# Side-chain changes in a minibinder against a thiolase C-terminal domain-containing protein

The target was a thiolase C-terminal domain-containing protein from Actinomycetota.

Target sequence: MPAPDRVFKDQILDAAYAEAGIGPEDLSLAEVYDLSTALELDWYEHLGLCAKGEAEALLRSGATTIGGRVPVNPSGGLACFGEAIPAQAIAQVCELTWQLRGQATGRQVENAKVGITANQGLFGHGSSVIVAR

Starting binder sequence: MRFVEVFVDDDGNITVRIYPDEGPPIIIIQAKTADLSDEEIVERIREMLDALGIDAEITLRRIN

Every structure and every effect on binding described here was predicted by a model that scored the interface, and none was measured.

Trial 1. The binder changes Ile26Ser/Lys32Tyr gave a design about level with the starting one by the score, so the start remained the running best. Both positions lay on the binder's third strand, which paired with a strand of the target. Ser26 kept the backbone hydrogen bond to target Ala132, a bond that needs no particular side chain. Tyr32 preserved the lysine's packing on target His125 and its backbone bond to Gly126, and also reached Phe8. Nearby, binder Ala34 lost its backbone bond to target Phe123, which may have offset the added contact.

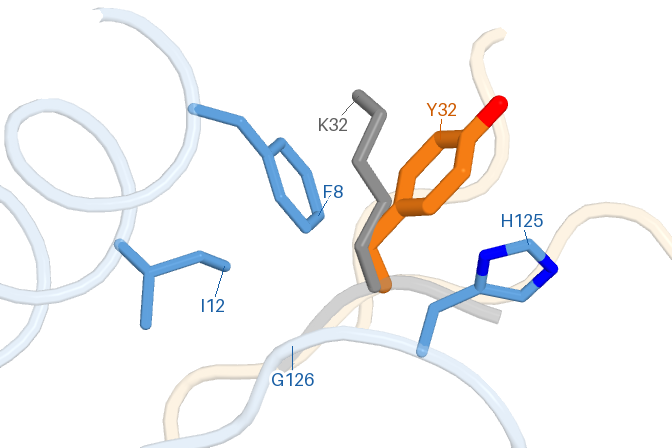
Lys32Tyr beside target Phe8, Ile12, His125 and Gly126, with the old side chain in gray, the new one in orange and the target's residues in blue. Each close-up shows one of several predicted models, with close polar atoms joined by dashes; only those that persist from model to model count as bonds in the text.

Trial 2. Ala31Gln/Met48Tyr proved far inferior by the score, and the model could no longer place the binder with confidence. Ala31, on the third strand, had rested against target Phe123 and Ser127, while Met48, on the binder's first helix, had packed on Ile90 and Val93 of a target helix. Both replacements were bulkier and carried polar groups. Crowding at either site was a plausible cause, but their effects could not be separated.

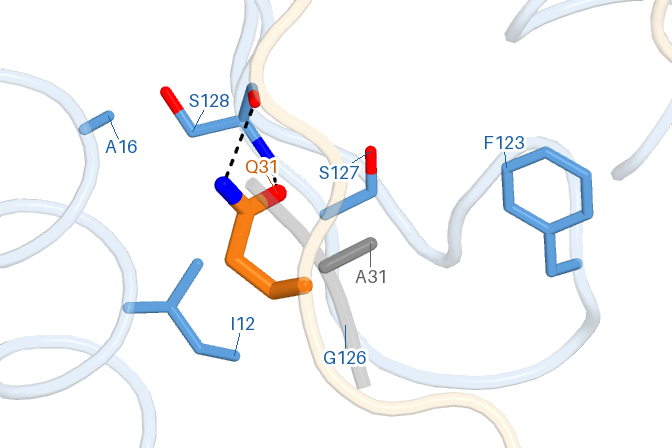
Ala31Gln with the surrounding target residues, including Phe123, Gly126, Ser127 and Ser128.

Trial 3. With Met48Ile alone, the score was essentially unchanged, and the start was retained. The branched isoleucine still packed on target Ile90 but exchanged Val93 for Leu122, against which binder Arg44 now packed as well. This greasy patch apparently accepted a different shape of nonpolar side chain, with one hydrophobic contact standing in for another.

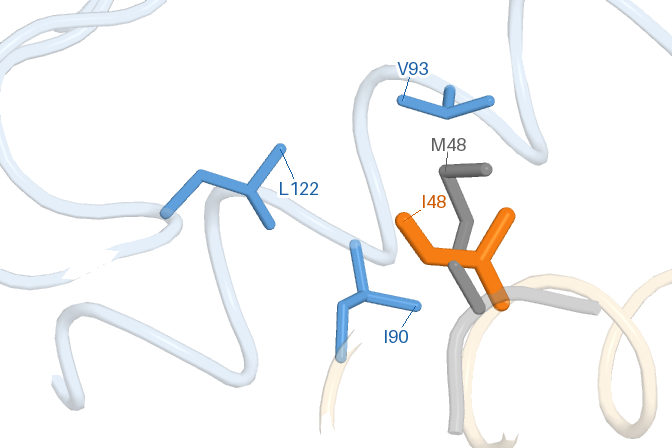
Met48Ile next to target Ile90, Val93 and Leu122.

Trial 4. The pair Ala31Ser/Thr33Ile was inferior to the running best by the score. Ser31 kept the alanine's packing on target Phe123 and Ser127 and added a hydrogen bond to the backbone of Gly126. In the following binder loop, Thr33 had bonded to the backbone of target Phe123, whereas isoleucine, which has no hydroxyl, only grazed Phe123 and His125. Binder Leu52 also lost contact with target Val93. The missing threonine bond offered a likely explanation, although the serine could have contributed.

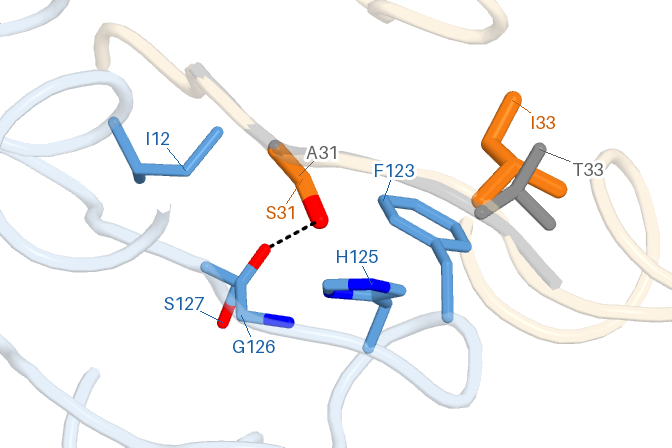
Ala31Ser/Thr33Ile near target Phe123, His125, Gly126 and Ser127.

Trial 5. Met48Lys left the design far inferior by the score, with no reliably predicted placement on the target. Lysine resembles methionine in being long and flexible, but it ends in a positive charge. Target Ile90 and Val93, on which the methionine had packed, offer nothing to replace the water around such a group. Since isoleucine had been tolerated, the cost of burying a charge was the natural inference.

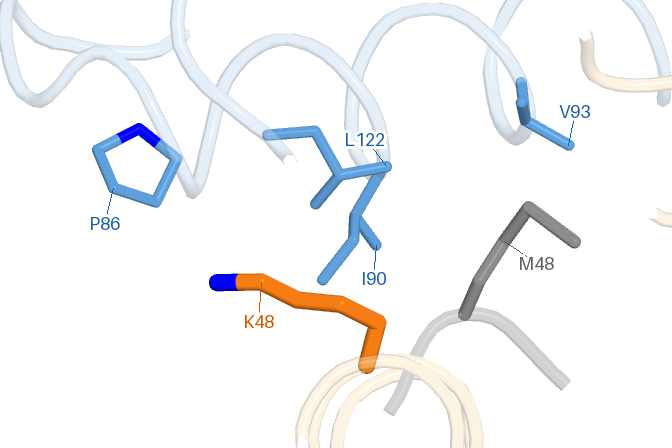
Met48Lys with target Pro86, Ile90, Val93 and Leu122.

Trial 6. By the score, Thr15His/Lys32Asn was far inferior to the running best. On the binder's second strand, His15 formed a hydrogen bond to target Glu19, where the threonine had merely packed. Asn32, however, held no lasting contact, giving up both the packing on target His125 and the backbone bond to Gly126. The whole binder shifted: its Pro25 left target Val131, its Ile26 lost the backbone bond to Ala132, and its Ile28 came away from Glu19. The strand pairing had thus loosened at both ends, though either change might have set this off.

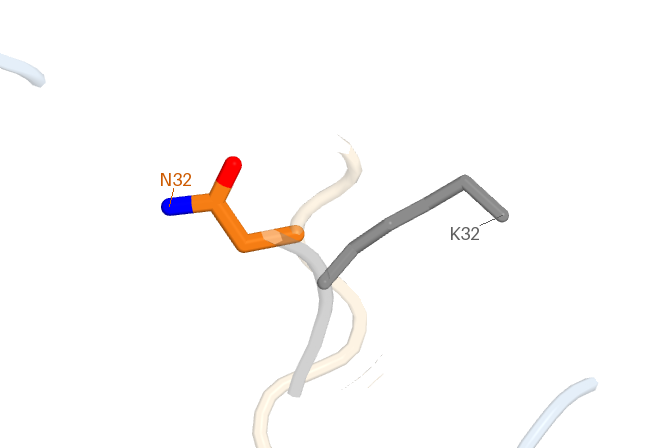
Lys32Asn, with the old binder laid onto the new pose and no target residue near enough to be drawn.

Trial 7. The single change Leu36Pro produced a design inferior by the score. Leu36, in the loop before the first helix, had been among the binder's nonpolar side chains gathered around target Phe123. Proline scarcely reached that residue, and binder Thr33 lost its hydrogen bond to the Phe123 backbone. New packing between binder Arg44 and target Leu122 did not compensate. The shorter, more rigid proline probably both uncovered the aromatic ring and disturbed the loop that held it.

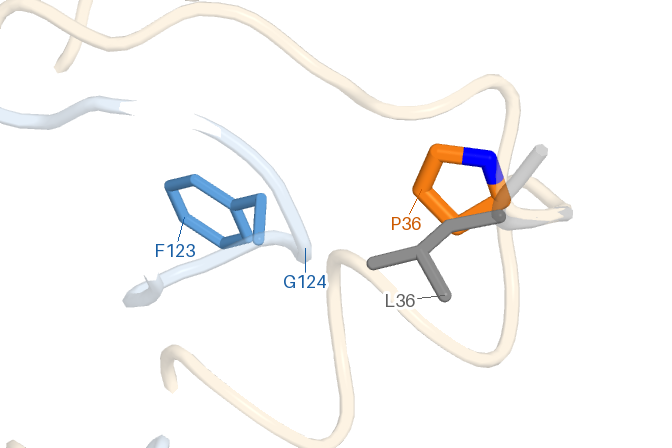
Leu36Pro beside target Phe123 and Gly124.

Trial 8. Arg17Gln/Pro25Ile made no appreciable difference to the score and was not kept. On the second strand, the salt bridge from binder Arg17 to target Glu19 became a hydrogen bond from a neutral glutamine. In the loop before the third strand, Ile25 packed on target Arg101 instead of Val131, the proline's partner. Binder Gln30 gained packing on target Glu19, while binder Leu52 lost Val93. Both changes may have been neutral, or a gain from one may have hidden a loss from the other.

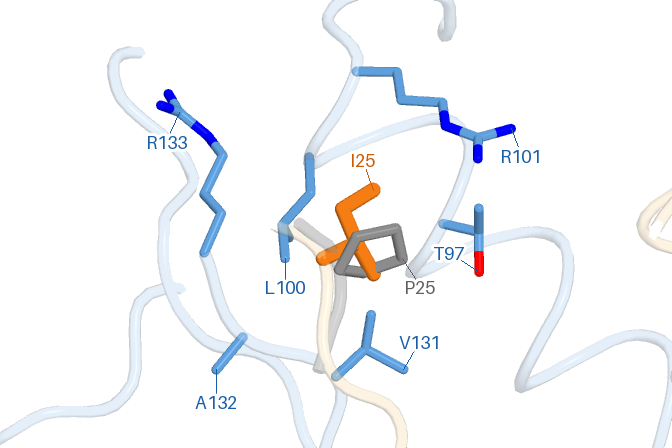
Pro25Ile among target Thr97, Leu100, Arg101, Val131, Ala132 and Arg133.

Trial 9. The design carrying Ile14Asn/Thr33Arg was far inferior by the score, and its position on the target became uncertain. Both original residues had engaged target Phe123, Ile14 by packing from the second strand and Thr33 by bonding to its backbone. Asparagine put a polar amide where a hydrocarbon had been, and arginine replaced a short hydroxyl-bearing side chain with a long charged one. Either could have spoiled the fit around the phenylalanine.

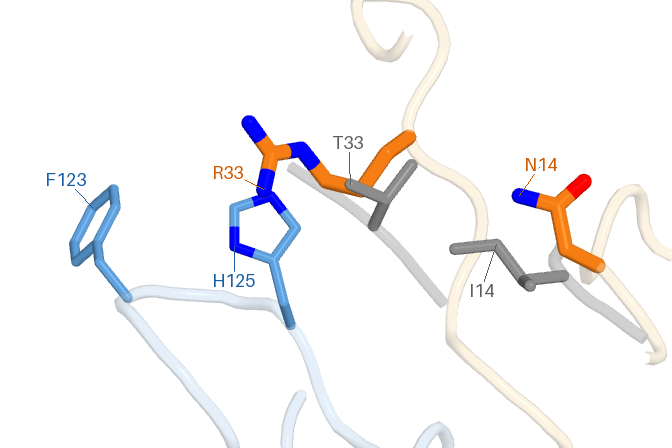
Ile14Asn/Thr33Arg with target Phe123 and His125.

Trial 10. For Met48Asp, the score marked the design as far inferior, and no dependable complex was predicted. Aspartate is too short to reproduce the methionine's packing on target Ile90 and Val93, its carboxylate is costly to strip of water, and it is a poor helix former. Charges of both signs had now fared badly here while isoleucine had not, which suggested a need for nonpolar character at position 48.

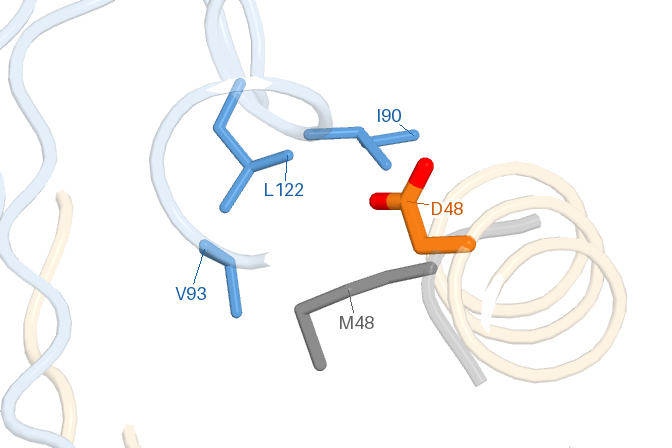
Met48Asp, with the variant laid onto the earlier design's pose, near target Ile90, Val93 and Leu122.

Trial 11. Ile26Ala/Ile45Phe came out far inferior by the score. Ala26 retained the backbone bond to target Ala132, and Phe45, on the first helix, packed on target Phe123 as the isoleucine had, so the contacts did not explain the drop. A small residue at position 26 had been tolerated in trial 1. That cast some suspicion on the larger ring at position 45, which may have strained the packing, but it was not tested alone.

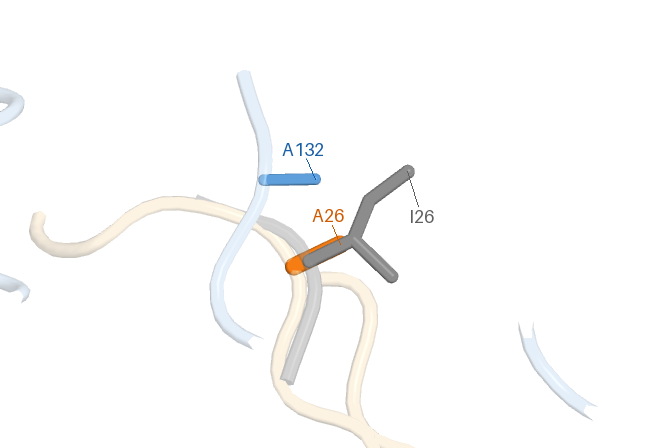
Ile26Ala next to target Ala132.

Trial 12. Pro25Ile/Ile28Leu was superior by the score and became the running best, with both changes carried forward. Ile25 again traded target Val131 for Arg101, whose long aliphatic stem can support a nonpolar neighbor. Leu28, on the third strand, kept the packing on target Glu19 and Ala20 and the backbone bond to Ile130. Elsewhere, binder Ile26 gained packing on target Ala132 and Met48 on target Leu122, while binder Leu52 lost Val93. The strand may have settled more snugly against the target. Because Ile25 had previously appeared only alongside a different change, neither residue could be given the credit.

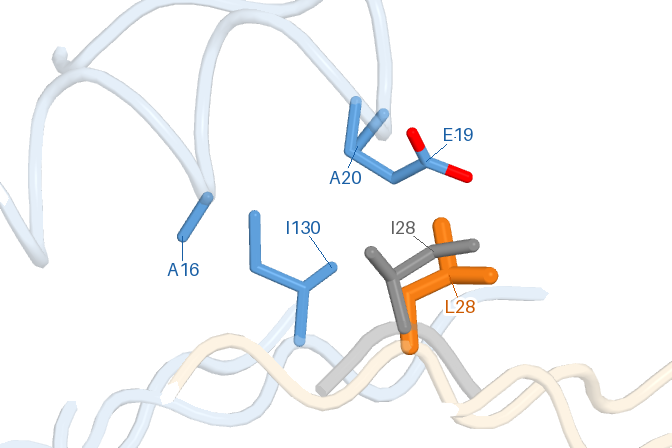
Ile28Leu with target Ala16, Glu19, Ala20 and Ile130.

Trial 13. Introducing Pro20Ser into the new running best gave an equivalent design by the score, and the proline was retained. This binder loop position only brushed target Arg101 with either side chain. Binder Ile26 lost its packing on target Ala132 without evident cost, suggesting that neither that contact nor position 20 contributed much to the predicted binding.

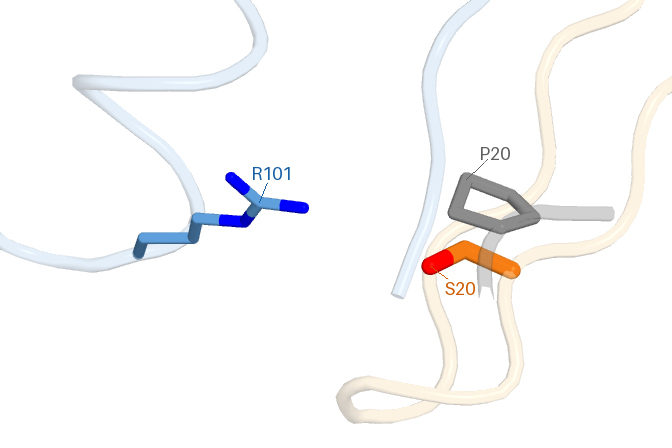
Pro20Ser near target Arg101.

Trial 14. The score placed Gln30Pro far below the running best. Proline kept the glutamine's packing on target Ala15 and Ala16, added Ile12, and still made a backbone bond with Ser128. The losses lay elsewhere: binder Ile25 left target Arg101, Ile27 left target Val131, and Thr33 no longer bonded to the target's Phe123 backbone. Proline lacks an amide hydrogen and restricts backbone geometry, so it probably distorted the paired strand, with effects reaching well beyond its own position.

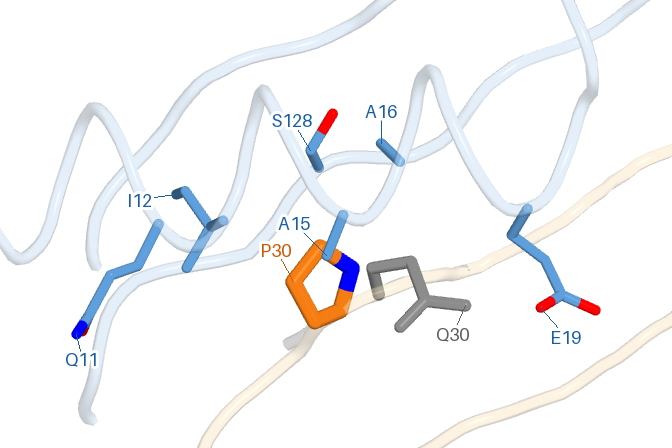
Gln30Pro with target Gln11, Ile12, Ala15, Ala16, Glu19 and Ser128.

Trial 15. Together, Ile27Leu/Gln30Ser yielded a design inferior by the score. On the third strand, Leu27 packed on target Val129 in place of Val131. Ser30 retained the contacts with target Ala15, Ala16 and Ser128 and added a hydrogen bond to the Ile12 backbone, while binder Arg17 gained one to the backbone of target Glu19. However, binder Ile25 lost target Arg101, and Met48 lost target Leu122. The extra polar bonds seemed not to repay the altered packing, though the responsible change remained unknown.

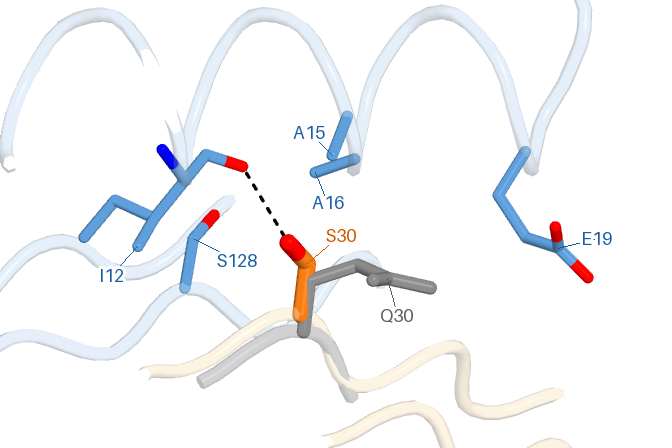
Gln30Ser beside target Ile12, Ala15, Ala16, Glu19 and Ser128.

Trial 16. Leu52Val gave a design superior by the score, which was adopted as the running best. At the end of the first helix, the smaller valine kept the leucine's packing on target Cys94 and Thr97, and its backbone now accepted a hydrogen bond from target Arg101. Binder Arg17 gained packing on target Glu19 and Pro24 on target Arg133, although binder Met48 lost Leu122. Trimming the side chain while keeping it nonpolar may have let the helix end approach the target more closely.

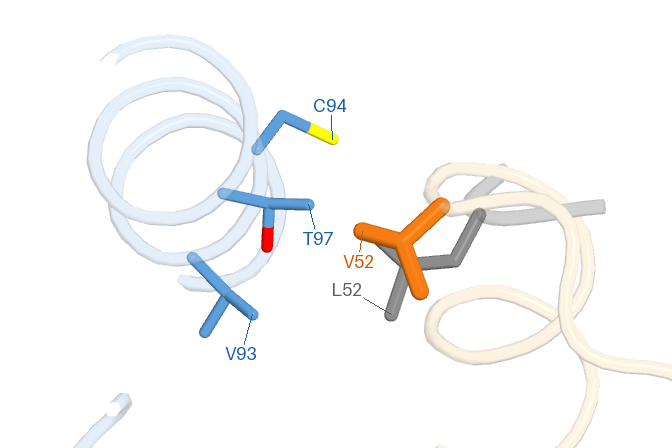
Leu52Val against target Val93, Cys94 and Thr97.

Trial 17. Judged by the score, Ile26Gln was inferior to the running best. The backbone bond to target Ala132 persisted, and the contacts gave no reason for the decline. Isoleucine favors strand geometry and may have supported the binder's own fold. Serine had been tolerated here in an earlier design, however, alongside another change, so polarity alone was an insufficient explanation.

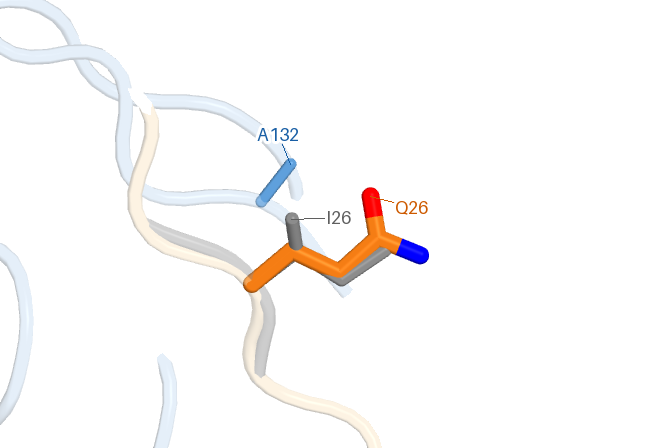
Ile26Gln next to target Ala132.

Trial 18. Pro24Ile/Ile41Met resulted in a design that was inferior by the score. In the loop before the third strand, Ile24 packed on target Val131 instead of Arg133. Met41, on the first helix, still packed on target Phe123, and binder Val52 gained contact with target Val93. Both changes exchanged a constrained side chain for a more flexible one, which could have loosened the loop or the fit around the phenylalanine. Their contributions were not separated.

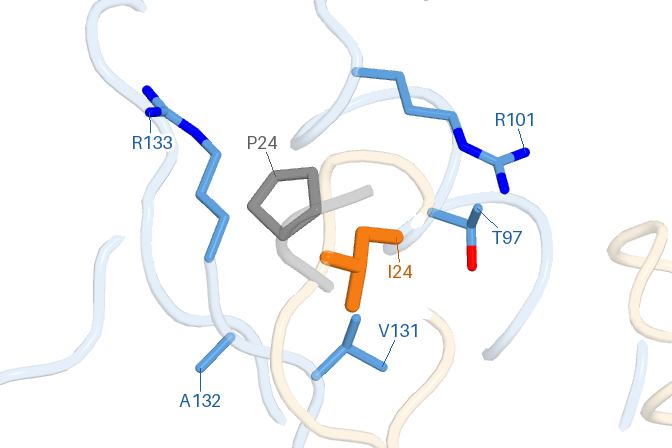
Pro24Ile with target Thr97, Arg101, Val131, Ala132 and Arg133.

Trial 19. When Gln30Val was tested, the design was inferior by the score. Valine reproduced the glutamine's packing on target Ala15, Ala16 and Glu19 and its backbone bond to Ser128. Binder Arg17 even gained a hydrogen bond to the backbone of target Glu19, and Val52 gained packing on target Val93, so the contacts did not account for the result. Proline, serine and valine are all shorter than glutamine, whose reach along the target helix may have mattered.

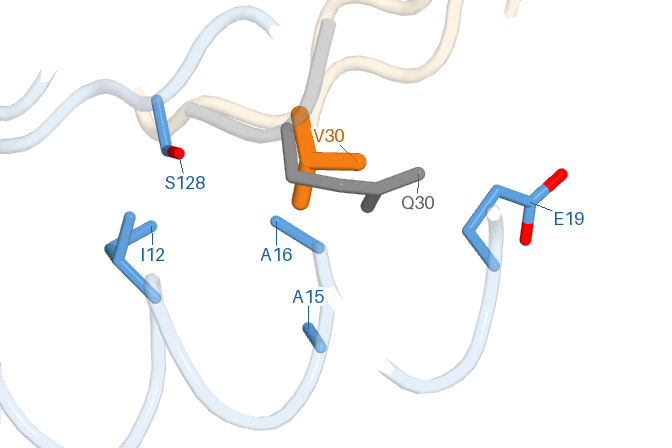
Gln30Val beside target Ile12, Ala15, Ala16, Glu19 and Ser128.

The best design overall was that of trial 16, carrying Pro25Ile/Ile28Leu/Leu52Val. It was far superior to the start by the score, and its interface was predicted with confidence.

Final binder sequence: MRFVEVFVDDDGNITVRIYPDEGPIIILIQAKTADLSDEEIVERIREMLDAVGIDAEITLRRIN

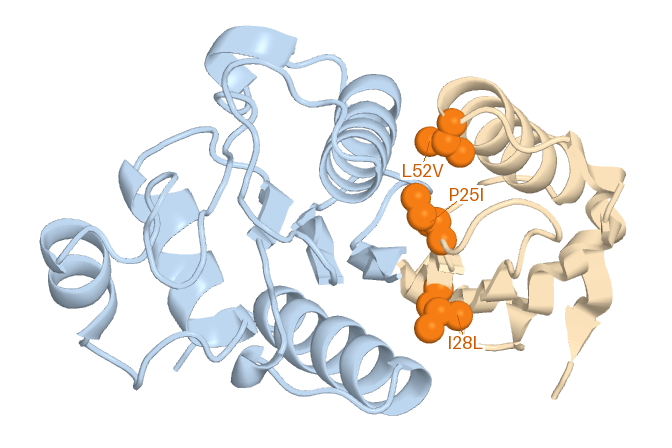
The whole final complex, with the target in pale blue, the binder in pale orange and the side chains that differ from the start as orange spheres.

The predictions favored a binder that extended the target's sheet, with binder positions 26, 28, 30 and 32 making backbone bonds to target Ala132, Ile130, Ser128 and Gly126. Along this strand, the preferred side chains were isoleucine at 26 and 27, leucine at 28, glutamine at 30 and alanine at 31, with lysine or apparently tyrosine at 32. Before the strand, binder Pro24 lay on target Arg133 and Ile25 on target Leu100 and Arg101. Binder Arg17 supplied a salt bridge to target Glu19, although it was not shown to be essential.

The modelled interface also depended on enclosing target Phe123 with aliphatic side chains at binder positions 14, 36, 41 and 45, while binder Thr33, Ala34 and Arg44 bonded to the backbone of that target loop. Against the target helix bearing Ile90, Val93, Cys94 and Thr97, the predictions favored methionine or isoleucine at binder position 48 and a compact valine at 52. They argued most clearly against a charge at 48, proline at 30 or 36, valine at 30 and glutamine at 26. Paired changes also suggested caution about added bulk or polarity around target Phe123 and about losing the hydroxyl of binder Thr33. An added hydrogen bond was no guarantee of better predicted binding when the surrounding packing or strand pairing suffered.